# Interface replacements in a minibinder against a Burkholderia DUF6484 protein

The target, a DUF6484 domain-containing protein from the Burkholderia cepacia complex: MGVAEHIAALSAQSDQRTAELVLGTIVKVESNHGVWIDYADNPYRTPLVAICTTSVATVDVGREVVLAFVQGDPGRPVLMGLLRRHGAKNQVESEAGVHAAMPAPDTATAPETSHVCFEAVETMTLKCGRASLTLNKDGRVIVRGTNVATYADGTLRLRGAVVELN

The starting 88-residue minibinder: MKWLKELNIGMRIFYKHFMKKPGFSEETKKLAEKYYNAFLAAEDYVDFKEYLKKELDKTSDIDIKNFLIQMIYIIELGLEEKKEEEKQ

In silico complex, binder last:
Amino acid sequence: MGVAEHIAALSAQSDQRTAELVLGTIVKVESNHGVWIDYADNPYRTPLVAICTTSVATVDVGREVVLAFVQGDPGRPVLMGLLRRHGAKNQVESEAGVHAAMPAPDTATAPETSHVCFEAVETMTLKCGRASLTLNKDGRVIVRGTNVATYADGTLRLRGAVVELN
Amino acid sequence: MKWLKELNIGMRIFYKHFMKKPGFSEETKKLAEKYYNAFLAAEDYVDFKEYLKKELDKTSDIDIKNFLIQMIYIIELGLEEKKEEEKQ
Repeated sequence: MGVAEHIAALSAQSDQRTAELVLGTIVKVESNHGVWIDYADNPYRTPLVAICTTSVATVDVGREVVLAFVQGDPGRPVLMGLLRRHGAKNQVESEAGVHAAMPAPDTATAPETSHVCFEAVETMTLKCGRASLTLNKDGRVIVRGTNVATYADGTLRLRGAVVELN
Repeated sequence: MKWLKELNIGMRIFYKHFMKKPGFSEETKKLAEKYYNAFLAAEDYVDFKEYLKKELDKTSDIDIKNFLIQMIYIIELGLEEKKEEEKQ
């Protein structure tokens, strides 16, 4: 099928309108403003950039989403939300990674996963007001707060080439 | 050259179809027309594809992003046909 015939077929297919919601998948997320999605029978034959009603991060790549379409136009997708999964391995770590960023209590109630990993290219920060935990790619770990406390039921071990105290 | 004729016809079909759609702003239509006219003036489609990728990164209009993505796709189809014709 030549290019002209192929594009004519795509154009004809893309004229069909749908009022129904469609399930799609996040294909990639780019820092320069693109949440790319795809869905079954996409007449454009390539991922599309969606209008988003909610935050989407790189960790969400591969997740199912609910799509609507501006004026029913299959070339104008709106990402209405990320789909939640019941019972299976998707329920705990995938959904907790970007949003709440409070891993201990909720993660502890999901015994099916023994390892949760969050990863960023340059810097990762957990912050609540004046309190923060920051990880940098150069290996620095910084804990800040108006009061900082560390407790262990067993050993609290501090090891470094240099340990500085007040 | 069959590949070039097919590319130009395919791009025209896509562009005319896009411009017939209701609901695009006048600014979106002006940008689409700008990029289509740039395609008509292009002499090197490998270079023009790279130009479109840079423009894709710059624009904040999602409808234009998807318009440019389709232009790139159509150019890639045309370049694939060029490559096949040159092997014969």

The site combined the target's N-terminal helix, including V3, H6, I7 and S11, with W36, the loop from Y44 to I51, and the charged loop residues D73 and R76. The binder faced it mainly with helices 1 and 4. All structures and outcomes here were computed, by predicting each complex and scoring its interface, and none was measured.

## Step 1: M1→S/I9→E/Q70→F

Binder M1 had no stable contact, I9 on helix 1 touched target A4, and Q70 on helix 4 lay against target Y44 and hydrogen-bonded to its backbone. The variant scored above the start and became the current lead.

S1 stayed free and E9 still touched A4. F70 gave up the hydrogen bond but reached target I7 and L10 as well as Y44. That nonpolar contact may have helped, though the step isolated none of the replacements.

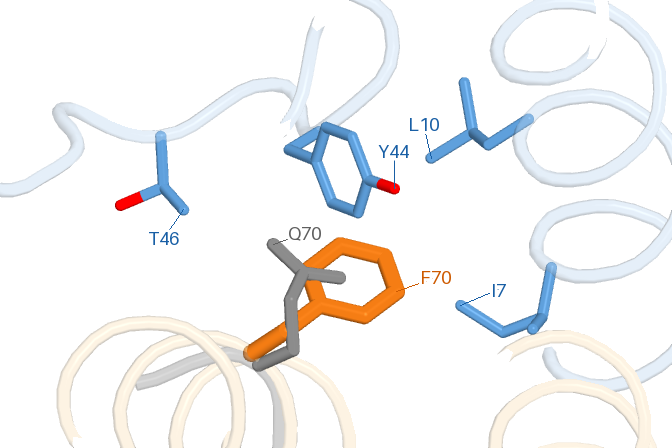
Q70→F near target I7, L10, Y44 and T46, with the old side chain gray, the new one orange and target residues blue. Here and below, any dashes link polar atoms that lie close in one sampled model; some don't hold up in repeat predictions, and the text doesn't count them.

## Step 2: K65→I/G78→Q

On binder helix 4, K65 rested against target H33 and V49, while G78 grazed target V3. The result was a predicted loss, and the current lead stood.

Q78 reached V3, but I65 kept only V49, and binder L56 left target W36. A shorter, branched side chain at 65 may have fitted this edge poorly.

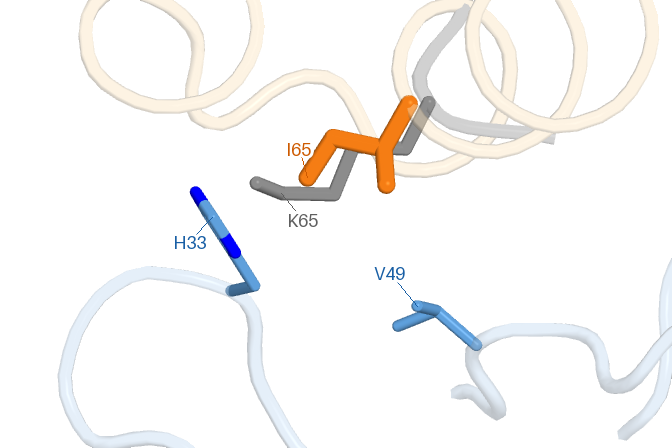
K65→I beside target H33 and V49.

## Step 3: E6→T/H17→M

On binder helix 1, E6 hydrogen-bonded to the backbone of target V3 and A4, and H17 to target S11, S14 and D15. The score hardly moved, and neither replacement was kept.

T6 still touched V3 and A4, while M17 met target L10, S11 and Y44. Nonpolar contact plausibly offset the lost hydrogen bonds.

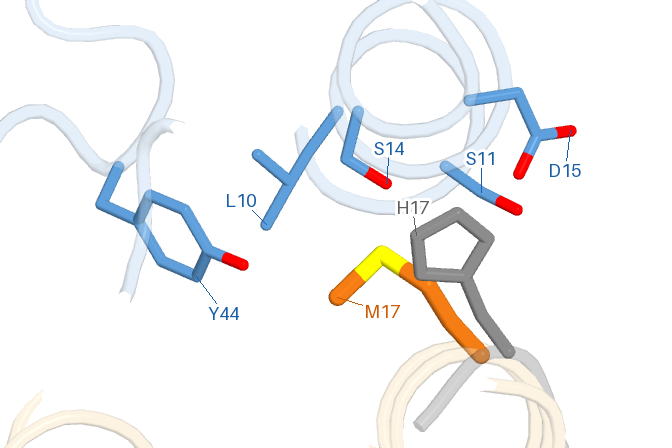
H17→M among target L10, S11, S14, D15 and Y44.

## Step 4: E6→M/K21→Y

Binder E6 bonded to the start of the target helix, and loop residue K21 formed a salt bridge with target D73 and a hydrogen bond with target Y44. This pair scored far below the current lead.

The complex could not be modelled reliably. Removing the charge opposite D73 was a possible cause, but K21 was never changed alone.

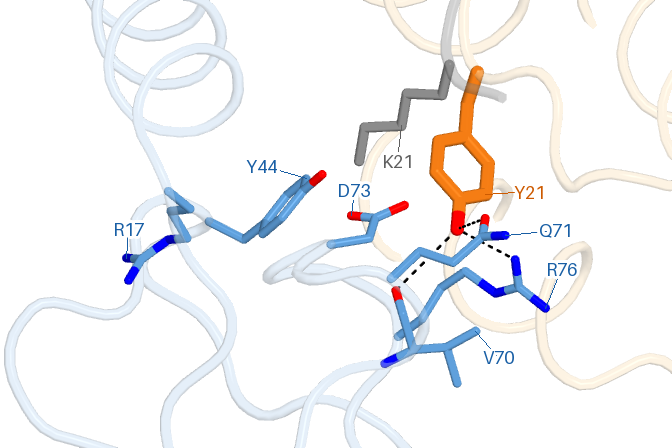
K21→Y near target Y44, Q71, D73 and R76.

## Step 5: E6→R/D57→K

Binder E6 engaged the backbone of target V3 and A4, and D57 on helix 3 hydrogen-bonded to target H33. With both charges reversed, the modelled interaction got much weaker.

R6 only brushed the target's N-terminus, K57 scarcely reached target N32, and binder H17 lost its bond to target S11. Arginine may have suited the partially positive start of a helix poorly, although K57 could also have contributed.

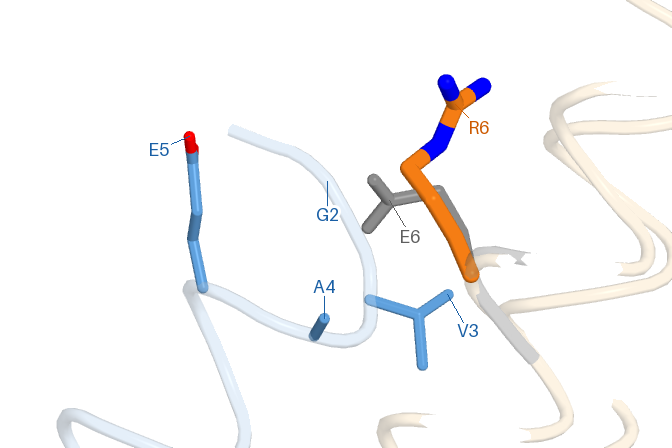
E6→R beside target G2, V3, A4 and E5.

## Step 6: G10→R/D57→L

Binder G10 on helix 1 lay just within reach of target A4 and I7, while D57 bonded to target H33. A large predicted loss followed.

No dependable binding arrangement emerged. Arginine may have been too bulky for the gap between the helices, but its effect was not separated from that of L57.

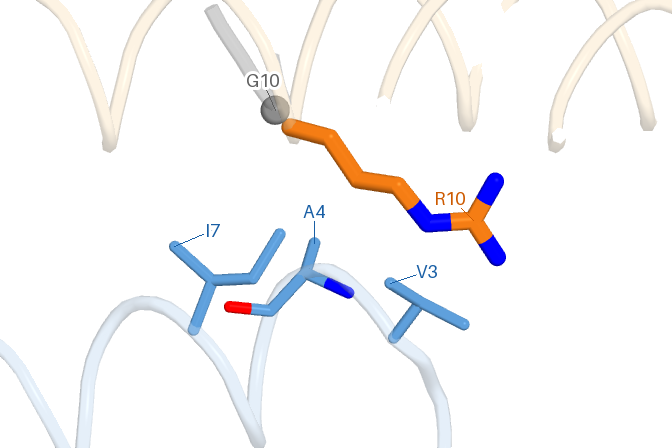
G10→R facing target V3, A4 and I7.

## Step 7: I62→L/F70→W

Binder I62 on helix 4 touched target V49 and I51, and F70 touched target I7, L10 and Y44. The variant was inferior by the score.

L62 lost V49, and W70 lost I7 while gaining a hydrogen bond to the Y44 backbone. Both side chains remained hydrophobic, so shape was the likelier problem.

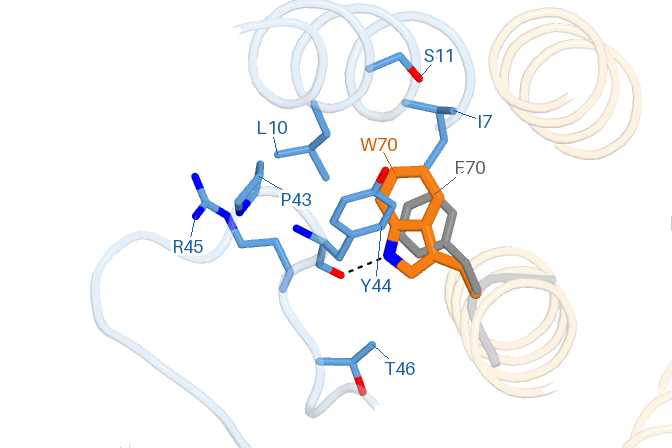
F70→W among target I7, L10, Y44 and T46.

## Step 8: D57→Q/K65→I

Binder D57 and K65 both contacted target H33, and K65 also touched target V49. The design scored below the current lead.

Q57 touched H33 without a hydrogen bond, I65 kept only V49, and binder L56 again left target W36. The resemblance to step 2 pointed to I65 as the likely cause.

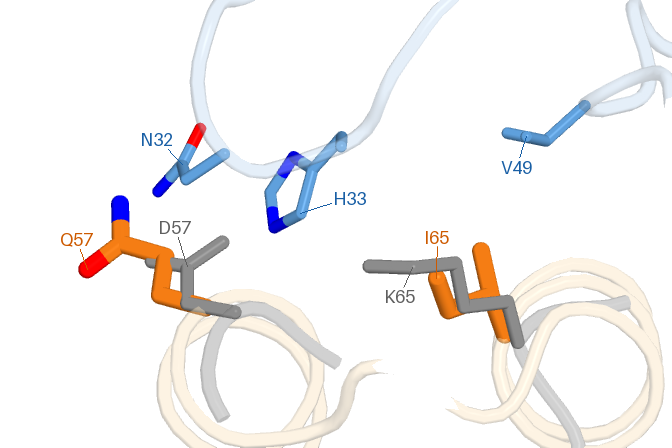
D57→Q/K65→I near target N32, H33 and V49.

## Step 9: I13→K/H17→L

On binder helix 1, I13 covered target A4, I7 and A8, while H17 bonded to target S11, S14 and D15. The modelled interaction got stronger, making this the current lead.

K13 retained I7, and L17 settled against target L10 and S11. Binder E6 lost its backbone bonds and E9 its contact, while binder Y73 and L77 gained packing with target H6, and binder I74 with target V3. The pair may have seated the target helix more snugly against helix 4.

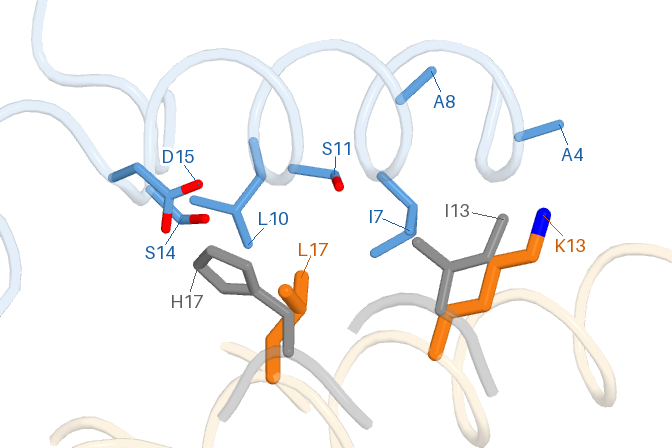
I13→K/H17→L along target A4, I7, A8, L10, S11, S14 and D15.

## Step 10: F70→Q

Binder F70 lay against target I7, L10 and Y44. Restoring the original glutamine was superior by the score, and this design became the current lead.

Q70 hydrogen-bonded to target H6, T46 and the Y44 backbone, apparently tying the target's helix and loop together as phenylalanine could not. Either the gain in step 1 came from its other replacements, or step 9 had changed what suited this position.

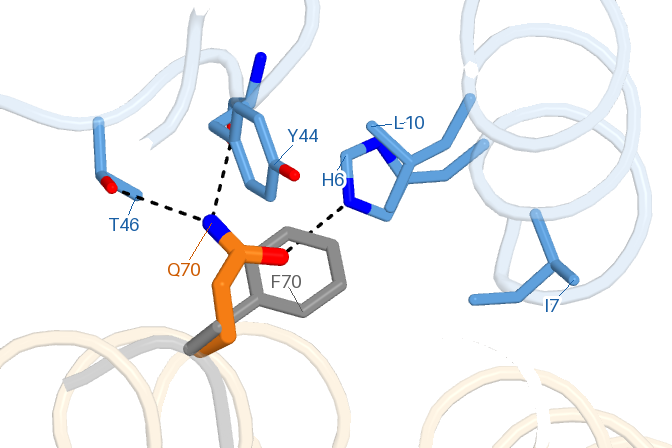
F70→Q among target H6, I7, L10, Y44 and T46.

## Step 11: D57→S

Binder D57 now sat near target E30, another negative charge. Serine scored about level and was not adopted.

S57 removed that pairing but only skimmed target N32, suggesting that the repulsion had cost little.

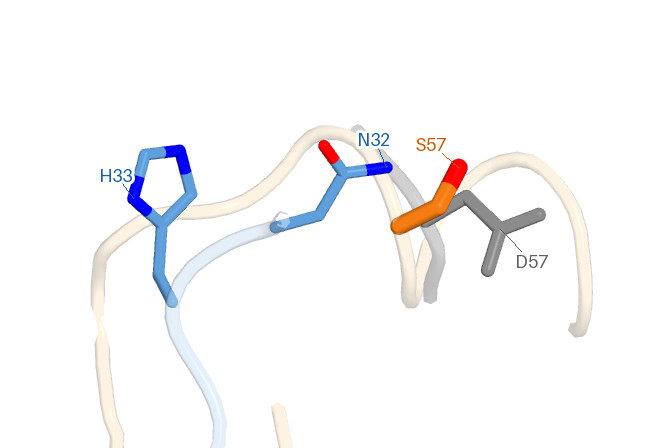
D57→S near target N32 and H33.

## Step 12: L17→K/F24→M/Q70→R

Binder L17 touched target S11, loop residue F24 lay against target R76, and Q70 bridged target H6, Y44 and T46. The predicted loss was large.

The binder's placement was too uncertain to assign contacts. Disruption of the Q70 bonds was one plausible cause among several.

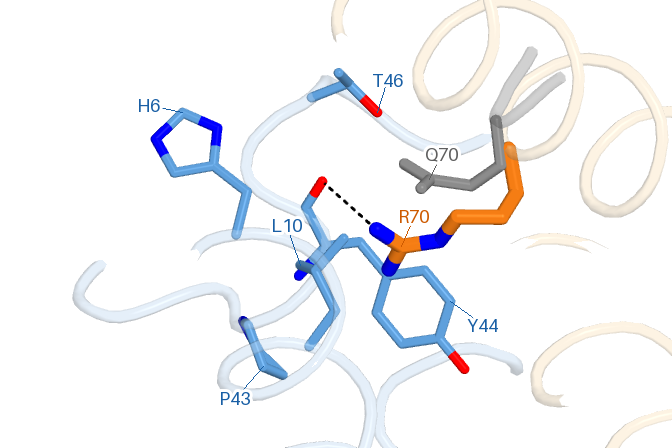
Q70→R near target H6, L10, Y44 and T46.

## Step 13: G10→A

Binder G10 made only glancing contact with target V3 and I7. The score was essentially unchanged, so glycine stayed.

A10 reached I7, but binder Q70 and Y73 lost their contacts with target T46. A methyl group seemed tolerable here, with gains and losses cancelling.

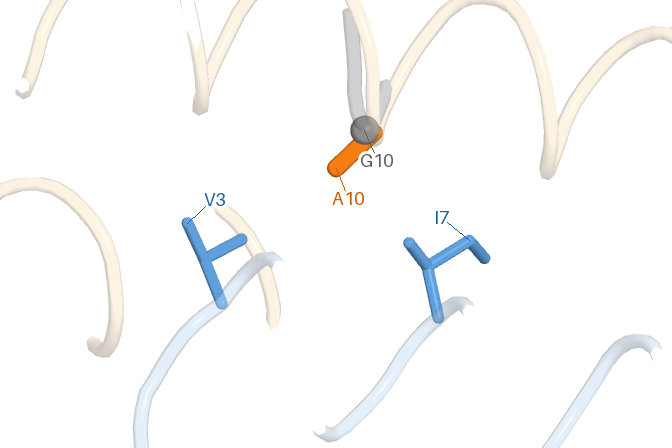
G10→A beside target V3 and I7.

## Step 14: L17→Y/D63→N/Q70→R

Binder L17 met target S11, D63 on helix 4 formed a salt bridge with target R76, and Q70 bonded to target H6, Y44 and T46. The variant was far inferior by the score.

It gave no trustworthy complex. Sharing R70 with step 12 made that long, charged residue a suspect, though the bulkier Y17 or uncharged N63 could also have mattered.

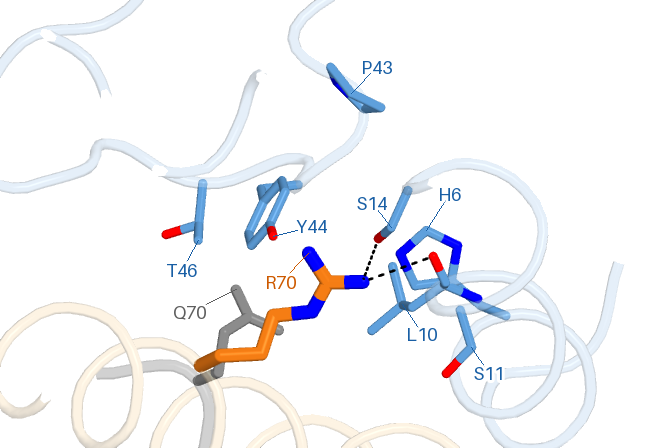
Q70→R with target H6, L10, S11, S14, Y44 and T46.

## Step 15: N8→Q/F24→Y

Binder N8 on helix 1 had no lasting contact, and F24 rested on target R76. The pair scored on a par with the current lead and was set aside.

Q8 stayed off the interface and Y24 kept R76, so either aromatic ring appeared to serve.

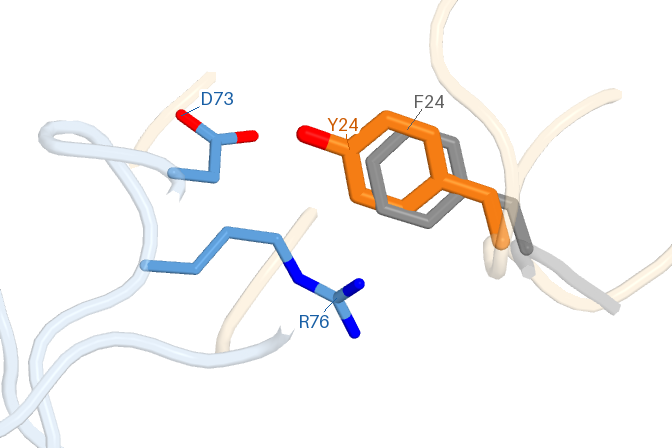
F24→Y beside target D73 and R76.

## Step 16: D63→G/K65→T/I74→V

Along binder helix 4, D63 paired with target R76, K65 touched target V49, and I74 touched target V3 and I7. The modelled interaction became much weaker.

The salt bridge vanished and V74 lost I7. T65 kept V49, but binder I62 lost it, and binder L56 left target W36. New contacts from binder P22 and N66 evidently did not compensate, and the smaller side chains may have loosened the whole helix's fit.

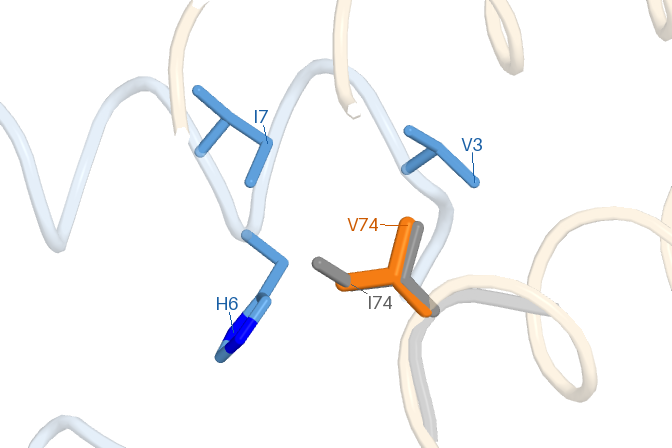
I74→V facing target V3, H6 and I7.

## Step 17: K2→N

Binder K2, at the start of helix 1, had no consistent target contact. The replacement made no appreciable difference to the score and was not kept.

N2 also stayed clear of the target, which probably explained the result.

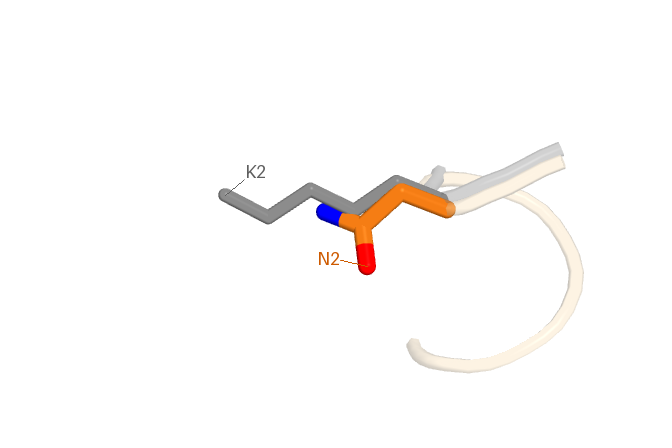
K2→N, with no target residue close enough to draw.

## The resulting design: M1→S/I9→E/I13→K/H17→L

The best design came from step 10 and scored far above the start, with a confidently predicted interface.

Its sequence: SKWLKELNEGMRKFYKLFMKKPGFSEETKKLAEKYYNAFLAAEDYVDFKEYLKKELDKTSDIDIKNFLIQMIYIIELGLEEKKEEEKQ

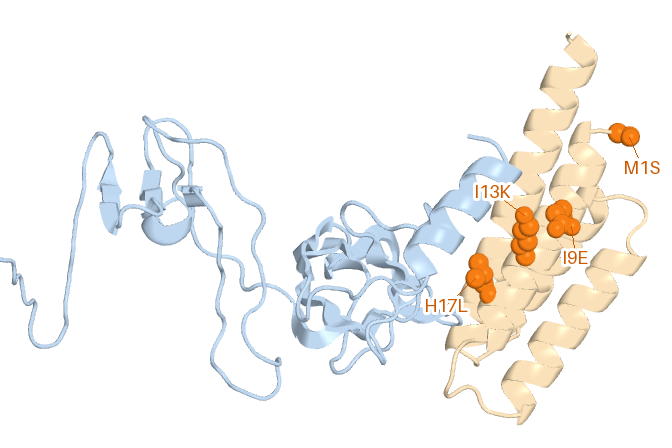
The whole final complex, with the target pale blue, the binder pale orange and side chains that differ from the start as orange spheres.

## What this target wants from a binder

The predictions favored an interface carried largely by binder helix 4. At its center, glutamine at 70 linked target H6, Y44 and T46, and its advantage over phenylalanine was the only gain traced to a single replacement. Binder Y73, I74 and L77 supplied large hydrophobic side chains for the target helix. Binder L56 and I69 covered target W36, while I62, K65 and the hydrogen-bonding N66 held the target loop around V49.

On binder helix 1, the predictions favored K13 and L17 together, with glycine or alanine at 10. Complementary charges lined the edge, binder K21 opposite target D73 and binder D63 opposite target R76, with an aromatic ring at binder position 24 alongside.

Replacements to avoid included arginine at binder positions 6, 10 or 70, isoleucine or threonine at 65, the I62→L/F70→W pair, and anything removing either salt bridge. These were tried only in combinations, so their individual costs remained inferences.